User: How can a small protein grip a site that mixes an exposed strand edge, hydrophobic side chains and arginine-rich loops? It has to satisfy backbone hydrogen bonds, cover greasy surface and accommodate charge all at once. The target is a GAF domain-containing protein from Asticcacaulis, and the binder is a 65-residue minibinder.

Target sequence: MTIVQRNAFFLNAPCEDVAGNALPVLDQLAETLRQSCQLVVCQENTFRVMLQSIPSTAFYVNMPIGMIYQVREDEDGASDQSCQAGQQPNPNLPDVTDVYAPVFHGPKQVALLVSSCVRRRNAPSLEECRTQVTAAAHRLSASLVTHALVA

Starting binder: METPRERVEKKVKEIVERYEKHGFKVDVKRLFLQENGEEVEVDIKLTLPDGRKFQLKGKNVYKDF

Here is the predicted structure of the unmutated complex.
Amino acid sequence: MTIVQRNAFFLNAPCEDVAGNALPVLDQLAETLRQSCQLVVCQENTFRVMLQSIPSTAFYVNMPIGMIYQVREDEDGASDQSCQAGQQPNPNLPDVTDVYAPVFHGPKQVALLVSSCVRRRNAPSLEECRTQVTAAAHRLSASLVTHALVA
Amino acid sequence: METPRERVEKKVKEIVERYEKHGFKVDVKRLFLQENGEEVEVDIKLTLPDGRKFQLKGKNVYKDF
């Protein structure tokens, strides 16, 4: 059992606002990377896949909605996957590297954007994956501020 | 020189062997190969000894092998 002890983020508002803004971002990201991409939320200390976009023409890790997402933490707690952009080997799947970045609504983290990148021929480099995932998380975060009619 | 079919079959075998070496039960649910190798479908279910399940999927995956 992986225990996550860090800044928990909670999505108290309906997932509709985040989901509505996220899906186009995820779809574009998945096609750009030709890797599956997921929006992950933390509710009651459990990380779950809220949305997944899959590439139309590629080999990918399938992580259906509702799947529990394992977040690794450093033994020291010095590096925390849930609140920093980065990459790490997938804890369960060899040849898969998780690339991730936090999504914010203003100052509050509301989700983690993940791509579980399968090593394969013609895959983008992990550096490109990190760049694109980070940019997508920033773009989604910006859209949540623009959607500021959230009463 | 490998045909597209031989390349895909070889890579699927390598995936199966690698995941089995890591302790997974591997079930290739679907491997469809059009004769020219241009359309490929793959569905691989992966089960850890503790029962957790994972899946690798794709269509038109020849370019990925």

Expert: Nothing here comes from an assay; every structure and every effect on binding is a model's prediction. At the start, the binder's third strand pairs with target Tyr60 and Asn62. Its first helix meets target Phe59 and the loop from Leu93 to Asp95, while its tail reaches target Arg34, Arg120 and Arg121.

User: In the first trial, does changing binder Lys53 to Glu and Lys57 to Ala improve binding, or is it a liability?

Expert: It improves predicted binding, and this design becomes the current lead, on which the next mutations are made. Both positions are in the third strand. Glu53 gives up a faint contact with target Met67. Ala57 no longer rests against target Asn62 but keeps its packing and backbone hydrogen bond with target Tyr60, so strand pairing appears not to need the long lysine. Neither mutation can be credited alone.

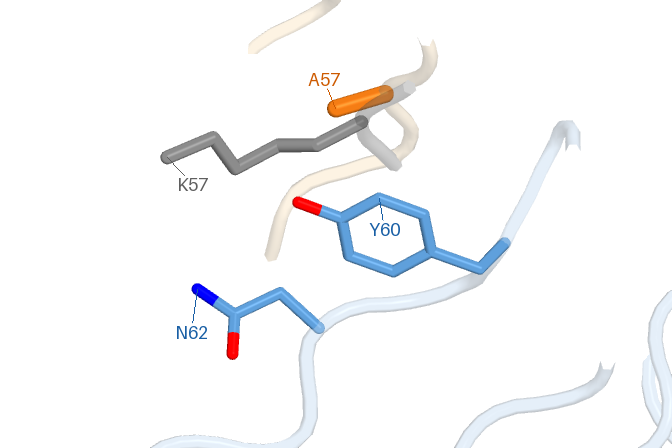
Lys57 to Ala beside target Tyr60 and Asn62, with the old side chain gray, the new one orange and target residues blue. Here and below, any dashes link polar atoms that lie close in one sampled model; the text counts only contacts that most of the models share.

User: Is Lys59 to Pro, in the loop after that strand, deleterious to binding?

Expert: Yes, it is predicted to be highly deleterious. Lys59 grazes target Ser56, Thr57 and Ala58, whereas proline grazes only Thr57. Binder Phe54 gains contact with target Met63 and Pro64, so the contacts hardly explain the loss. Proline restricts the backbone, which may not suit the loop as it stands.

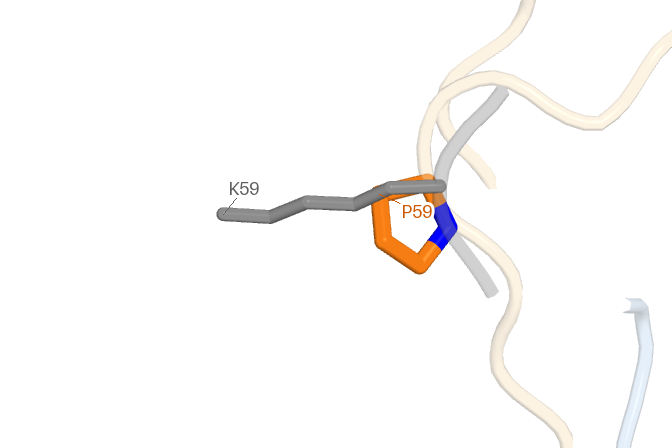
Lys59 to Pro, with no target residue near enough to draw.

User: What verdict would you give Arg30 to Lys with Gln55 to Glu?

Expert: Unfavourable; predicted binding goes down. Position 30, in the first strand, has no lasting target contact either way. In the third strand, Glu55 keeps glutamine's packing and hydrogen bonds with target Asn62. Partly burying a charge could be costly, but the contacts reveal no cause.

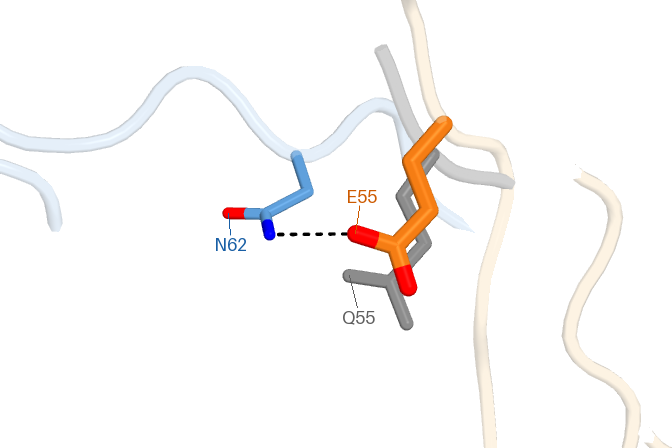
Gln55 to Glu beside target Asn62.

User: Does Val42 to Ile with Lys59 to Pro compromise recognition of the target?

Expert: Yes, predicted recognition is badly compromised. In the second strand, the larger Ile42 only brushes target Phe59, as valine does. Pro59 lies loosely against target Ser56, Thr57, Ala58 and Tyr60. The result resembles Pro59 alone, with no sign of rescue from the extra carbon.

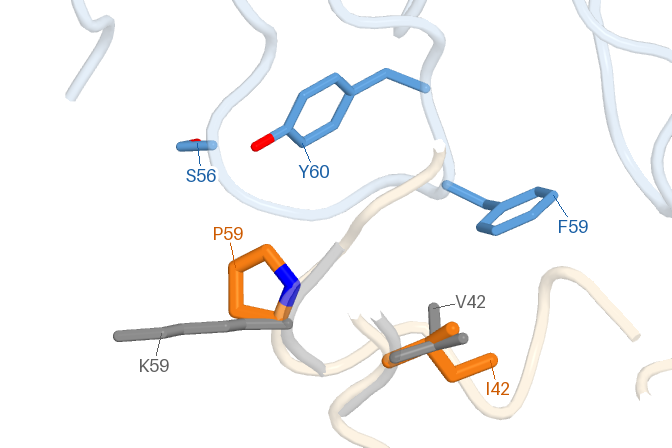
Val42 to Ile and Lys59 to Pro, with target Ser56, Phe59 and Tyr60.

User: Would Arg7 to Glu with Lys59 to Pro hurt how this binder sticks?

Expert: Yes, it's predicted to hurt a great deal. In the first helix, Glu7 replaces a like-charge encounter with target Arg121 by a salt bridge. But Pro59 makes only glancing contacts, and binder Val61 comes away from target Ala58 and Phe59. The new charge pair apparently cannot make up for a disturbed loop.

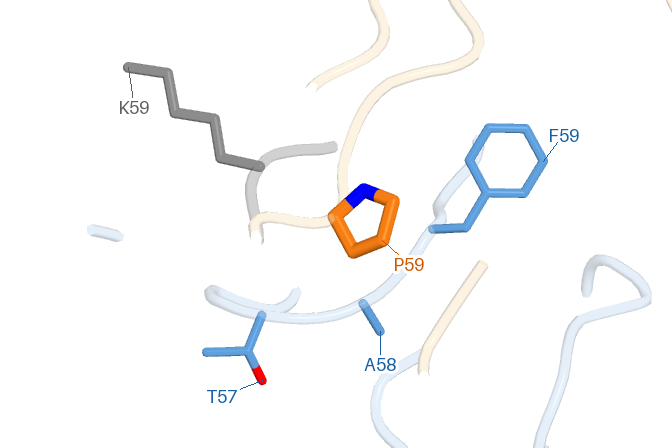
Lys59 to Pro with target Thr57, Ala58 and Phe59.

User: Explain what Arg7 to Glu does to binding by itself.

Expert: It impairs predicted binding. Removing a positive charge near target Arg121 looks sensible, yet here Glu7 finds no stable partner. Binder Asp64 also loses its packing on target Phe59 and its hydrogen bond to that residue's backbone. Opposite charges placed near each other need not pair.

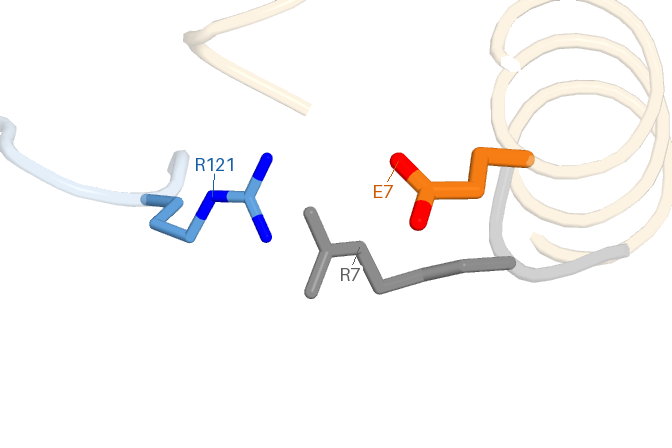
Arg7 to Glu with target Arg121.

User: Does Arg7 to Glu with Gln55 to Glu improve binding, or is it a liability?

Expert: It's a predicted liability. Glu7 only skims target Arg121, and Glu55 retains the existing bonds to target Asn62. Binder Tyr19 loses contact with target Leu93, and binder Asp64 loses its hydrogen bond to target Phe59. The added acids seem to buy nothing.

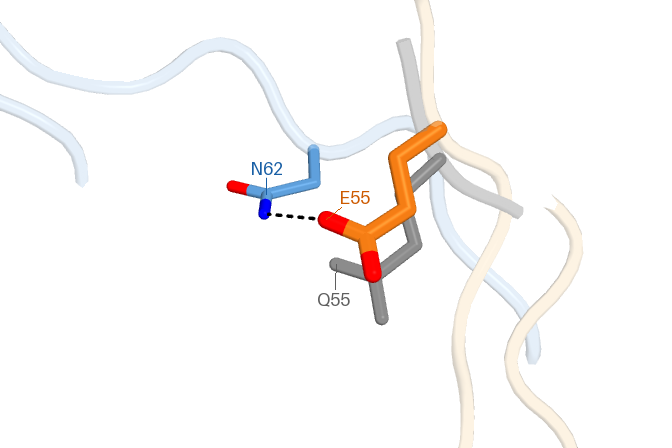
Gln55 to Glu next to target Asn62.

User: Is Lys59 to Pro with Val61 to Pro deleterious to binding?

Expert: No, it is predicted to be advantageous, and both prolines enter the current lead. Pro59 now sits against target Thr57 and Ala58, while Pro61 gives up valine's contacts with target Ala58 and Phe59. Binder Phe54 gains target Met63 and Pro64, though binder Ile15 leaves Phe59. Since Pro59 alone is harmful, its effect depends on position 61. Perhaps the two rings together favour a loop shape that fits.

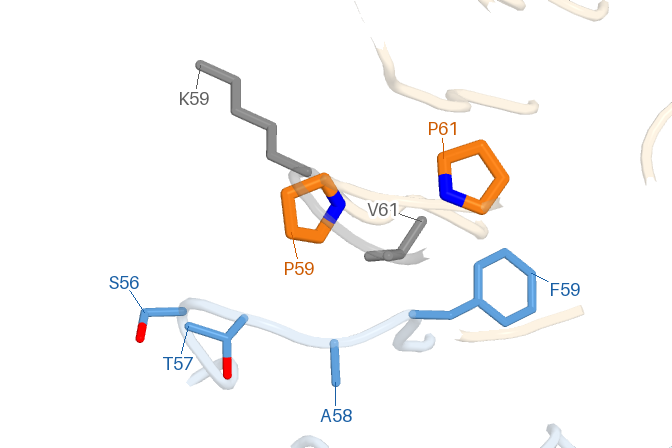
Lys59 to Pro and Val61 to Pro, with target Ser56, Thr57, Ala58 and Phe59.

User: What is your verdict on Leu48 to Met with Leu56 to Glu?

Expert: Very unfavourable; predicted binding falls sharply. In the current lead, Leu48 in the second strand touches target Asn92, and Leu56 in the third covers target Phe59 and Val61. The mutant cannot be placed reliably on the target. A carboxylate in that hydrophobic patch is a plausible cause, though this trial does not separate the mutations.

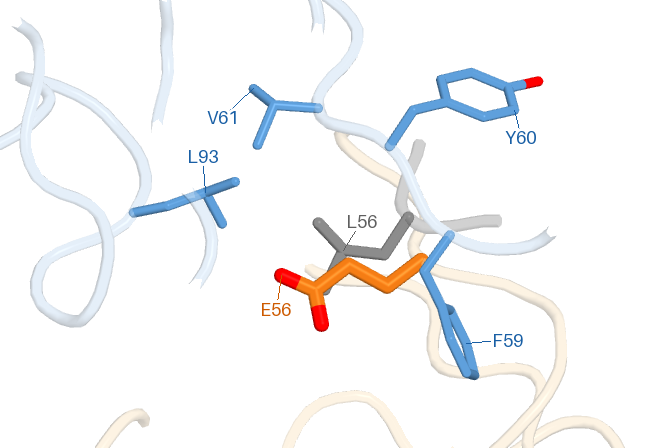
Leu56 to Glu with target Phe59, Tyr60, Val61 and Leu93.

User: Does Arg7 to Asp with Phe54 to Ser compromise recognition?

Expert: Yes, severely, according to the prediction, and no dependable bound arrangement emerges. Phe54, in the third strand, normally spans target Met63, Pro64, Met67, Asn92 and Leu93. A small polar serine probably cannot fill that space, but replacing Arg7 near target Arg121 may contribute too.

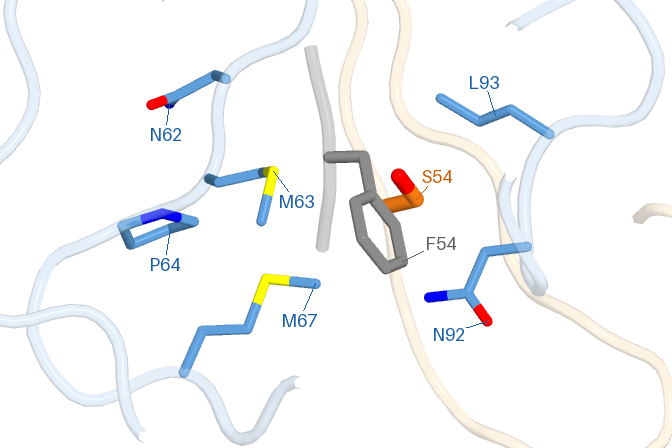
Phe54 to Ser with target Met63, Pro64, Met67, Asn92 and Leu93.

User: Would Gly58 to Ser hurt how the binder sticks?

Expert: Yes, it's expected to hurt badly. Just past the third strand, Gly58 lies lightly against target Ala58, Phe59 and Tyr60. Serine presses on Phe59, while binder Val42 loses that contact, and binder Arg18 and Phe24 lose target Pro94 and Asn92, respectively. This spot may need glycine's small size or its unusual backbone angles.

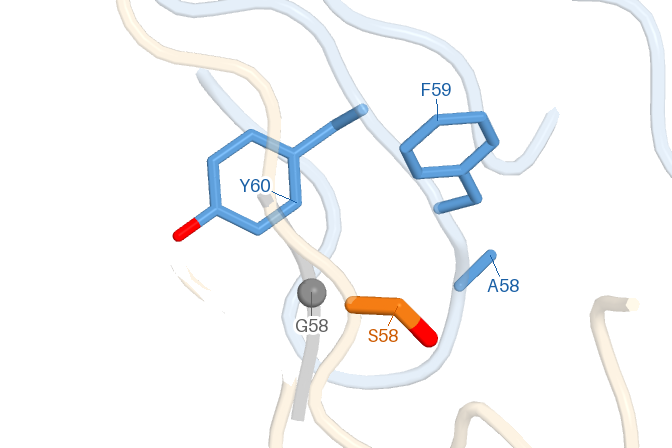
Gly58 to Ser with target Ala58, Phe59 and Tyr60.

User: Explain what Leu48 to Met does alone.

Expert: It leaves predicted binding about unchanged, so the current lead keeps leucine. Methionine, similarly sized and hydrophobic, also rests on target Asn92, although binder Phe24 loses its contact there. This tolerance points to Glu56 as the main problem in the earlier pair.

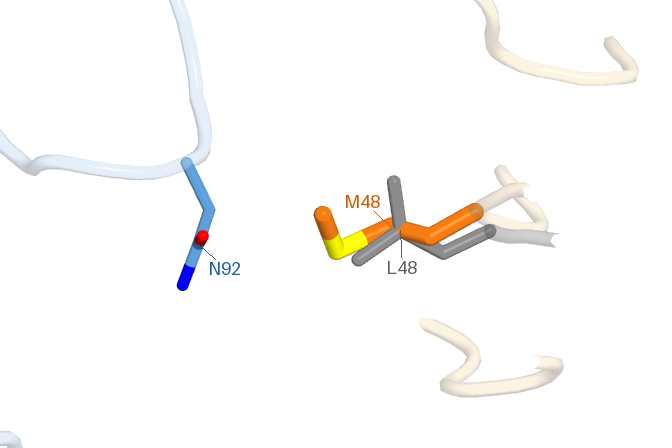
Leu48 to Met beside target Asn92.

User: Does Arg7 to Glu with Lys63 to Arg improve binding, or is it a liability?

Expert: It's predicted to be a large liability. Glu7 makes no persistent contact. In the tail, Lys63 lies near target Arg34, whereas Arg63 brushes target Arg121 and Asn122. Binder Arg18 and Phe24 again lose contacts with target Pro94 and Asn92. Neither new side chain gains a firm partner, and their shares of the loss are unclear.

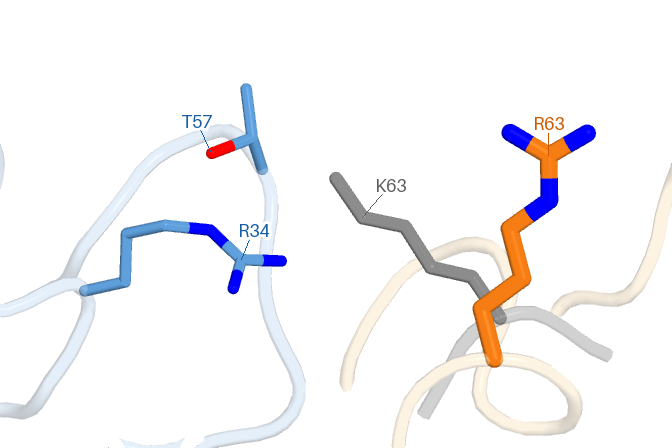
Lys63 to Arg with target Arg34 and Thr57.

User: Is Gln55 to Glu with the reversion of Pro59 to Lys deleterious?

Expert: Yes, strongly so in the prediction. Glu55 keeps its bonds to target Asn62, but Lys59 only skims target Thr57 and Ala58, where proline sits snugly. Binder Phe54 loses target Met63, though binder Ile15 and Pro61 gain target Phe59. This fits the idea that the prolines work together, but Glu55 may share the blame.

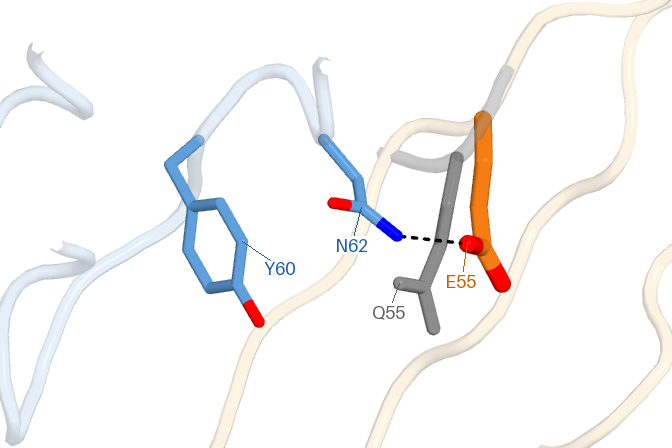
Gln55 to Glu with target Tyr60 and Asn62.

User: What verdict would you give Asn60 to Thr?

Expert: Favourable; predicted binding goes up, and Thr60 joins the current lead. Between the prolines, Asn60 has no consistent target contact. Threonine nestles against target Ala58 and Phe59 and hydrogen bonds to the Phe59 backbone, a bond that binder Asp64 gives up. Binder Pro59 trades its packing for a backbone hydrogen bond with target Ala58, binder Ile15 regains Phe59, and binder Tyr62 bonds to target Arg121. Threonine's methyl and hydroxyl plausibly suit a surface offering both hydrophobic and polar groups.

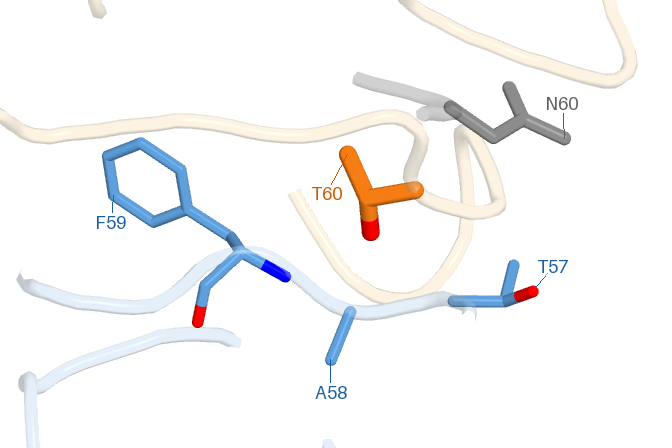
Asn60 to Thr with target Thr57, Ala58 and Phe59.

User: Does Phe54 to Ser with Phe65 to Trp compromise recognition?

Expert: Yes, predicted recognition suffers greatly, with no trustworthy placement of the binder. Serine removes the ring that bridges target Met67, Leu93 and their neighbours, while tryptophan enlarges the terminal residue that lies on target Phe59. Ser54 is the likelier culprit, having appeared in another heavy loss, but it is not isolated.

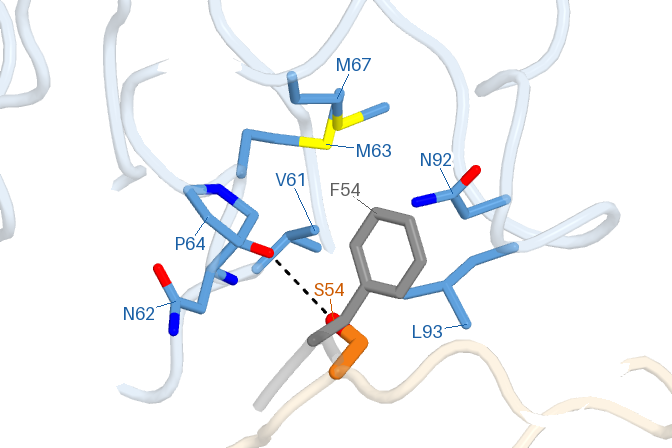
Phe54 to Ser with target Val61, Met63, Pro64, Met67, Asn92 and Leu93.

User: Would Arg7 to Trp with Tyr19 to Arg hurt how the binder sticks?

Expert: Yes, it's predicted to hurt severely, leaving the bound structure uncertain. Both positions are in the first helix. Tyr19 normally covers target Leu93 and Pro94 and hydrogen bonds to the Pro94 backbone. A flexible, charged arginine probably replaces that ring poorly, though bulky Trp7 near target Arg121 could also matter.

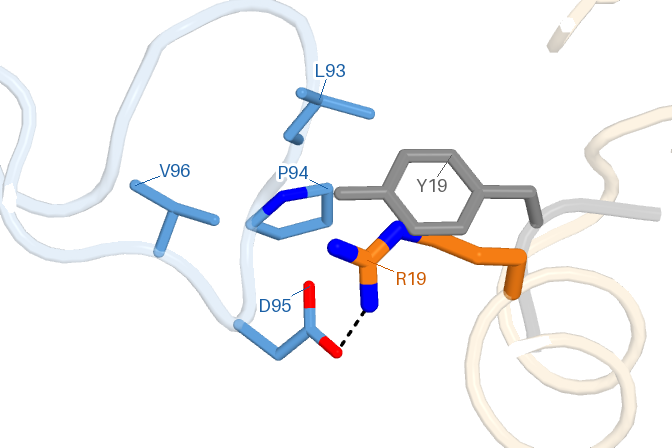
Tyr19 to Arg with target Leu93, Pro94, Asp95 and Val96.

User: Explain what His22 to Asn with Pro61 to Tyr does to binding.

Expert: It greatly impairs predicted binding. Asn22, in the first helix, still touches target Pro94, and Tyr61 touches target Thr57 as proline does. Binder Tyr62 and Lys63 lose backbone hydrogen bonds to target Arg121 while binder Phe65 gains one, and binder Phe24 leaves target Asn92. Removing proline may rearrange the tail, but Asn22 cannot be cleared.

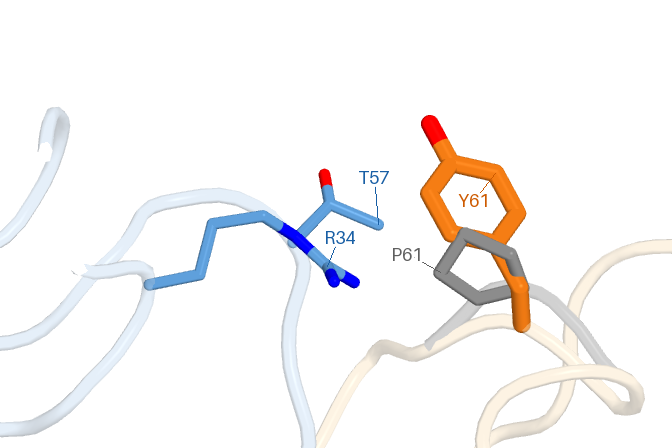
Pro61 to Tyr with target Arg34 and Thr57.

User: Which design comes out best overall?

Expert: The one carrying Lys53 to Glu, Lys57 to Ala, Lys59 to Pro, Asn60 to Thr and Val61 to Pro. It is predicted to bind far better than the start, and its interface is modelled with confidence.

Final binder: METPRERVEKKVKEIVERYEKHGFKVDVKRLFLQENGEEVEVDIKLTLPDGREFQLAGPTPYKDF

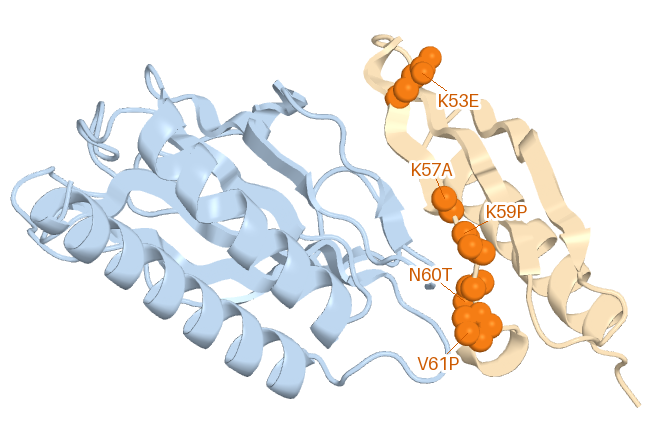
The whole final complex, with the target pale blue, the binder pale orange and side chains that differ from the start as orange spheres.

User: What does this target want from a binder?

Expert: The predictions favour a strand that pairs with target Tyr60 and Asn62 through binder Ala57 and Gln55. Around it they favour hydrophobic cover: aromatic Phe54 against target Met67 and Leu93, aliphatic Leu56 on target Phe59 and Val61, and leucine or methionine at binder position 48. From the helix, binder Tyr19 holds target Leu93 and Pro94, and binder Arg18 forms a salt bridge with target Asp95.

In the binder's loop, they favour glycine at 58 and threonine at 60, flanked by prolines at both 59 and 61. Beyond it, the tail's backbone bonds to target Arg121, and binder Asp64 pairs with target Arg34.

They disfavour Pro59 without Pro61, serine at 58, and glutamate at 7, however inviting the target's arginines look. On the less direct evidence of paired mutations, they also favour keeping charge away from binder positions 55 and 56 and preserving the aromatic rings at 19 and 54.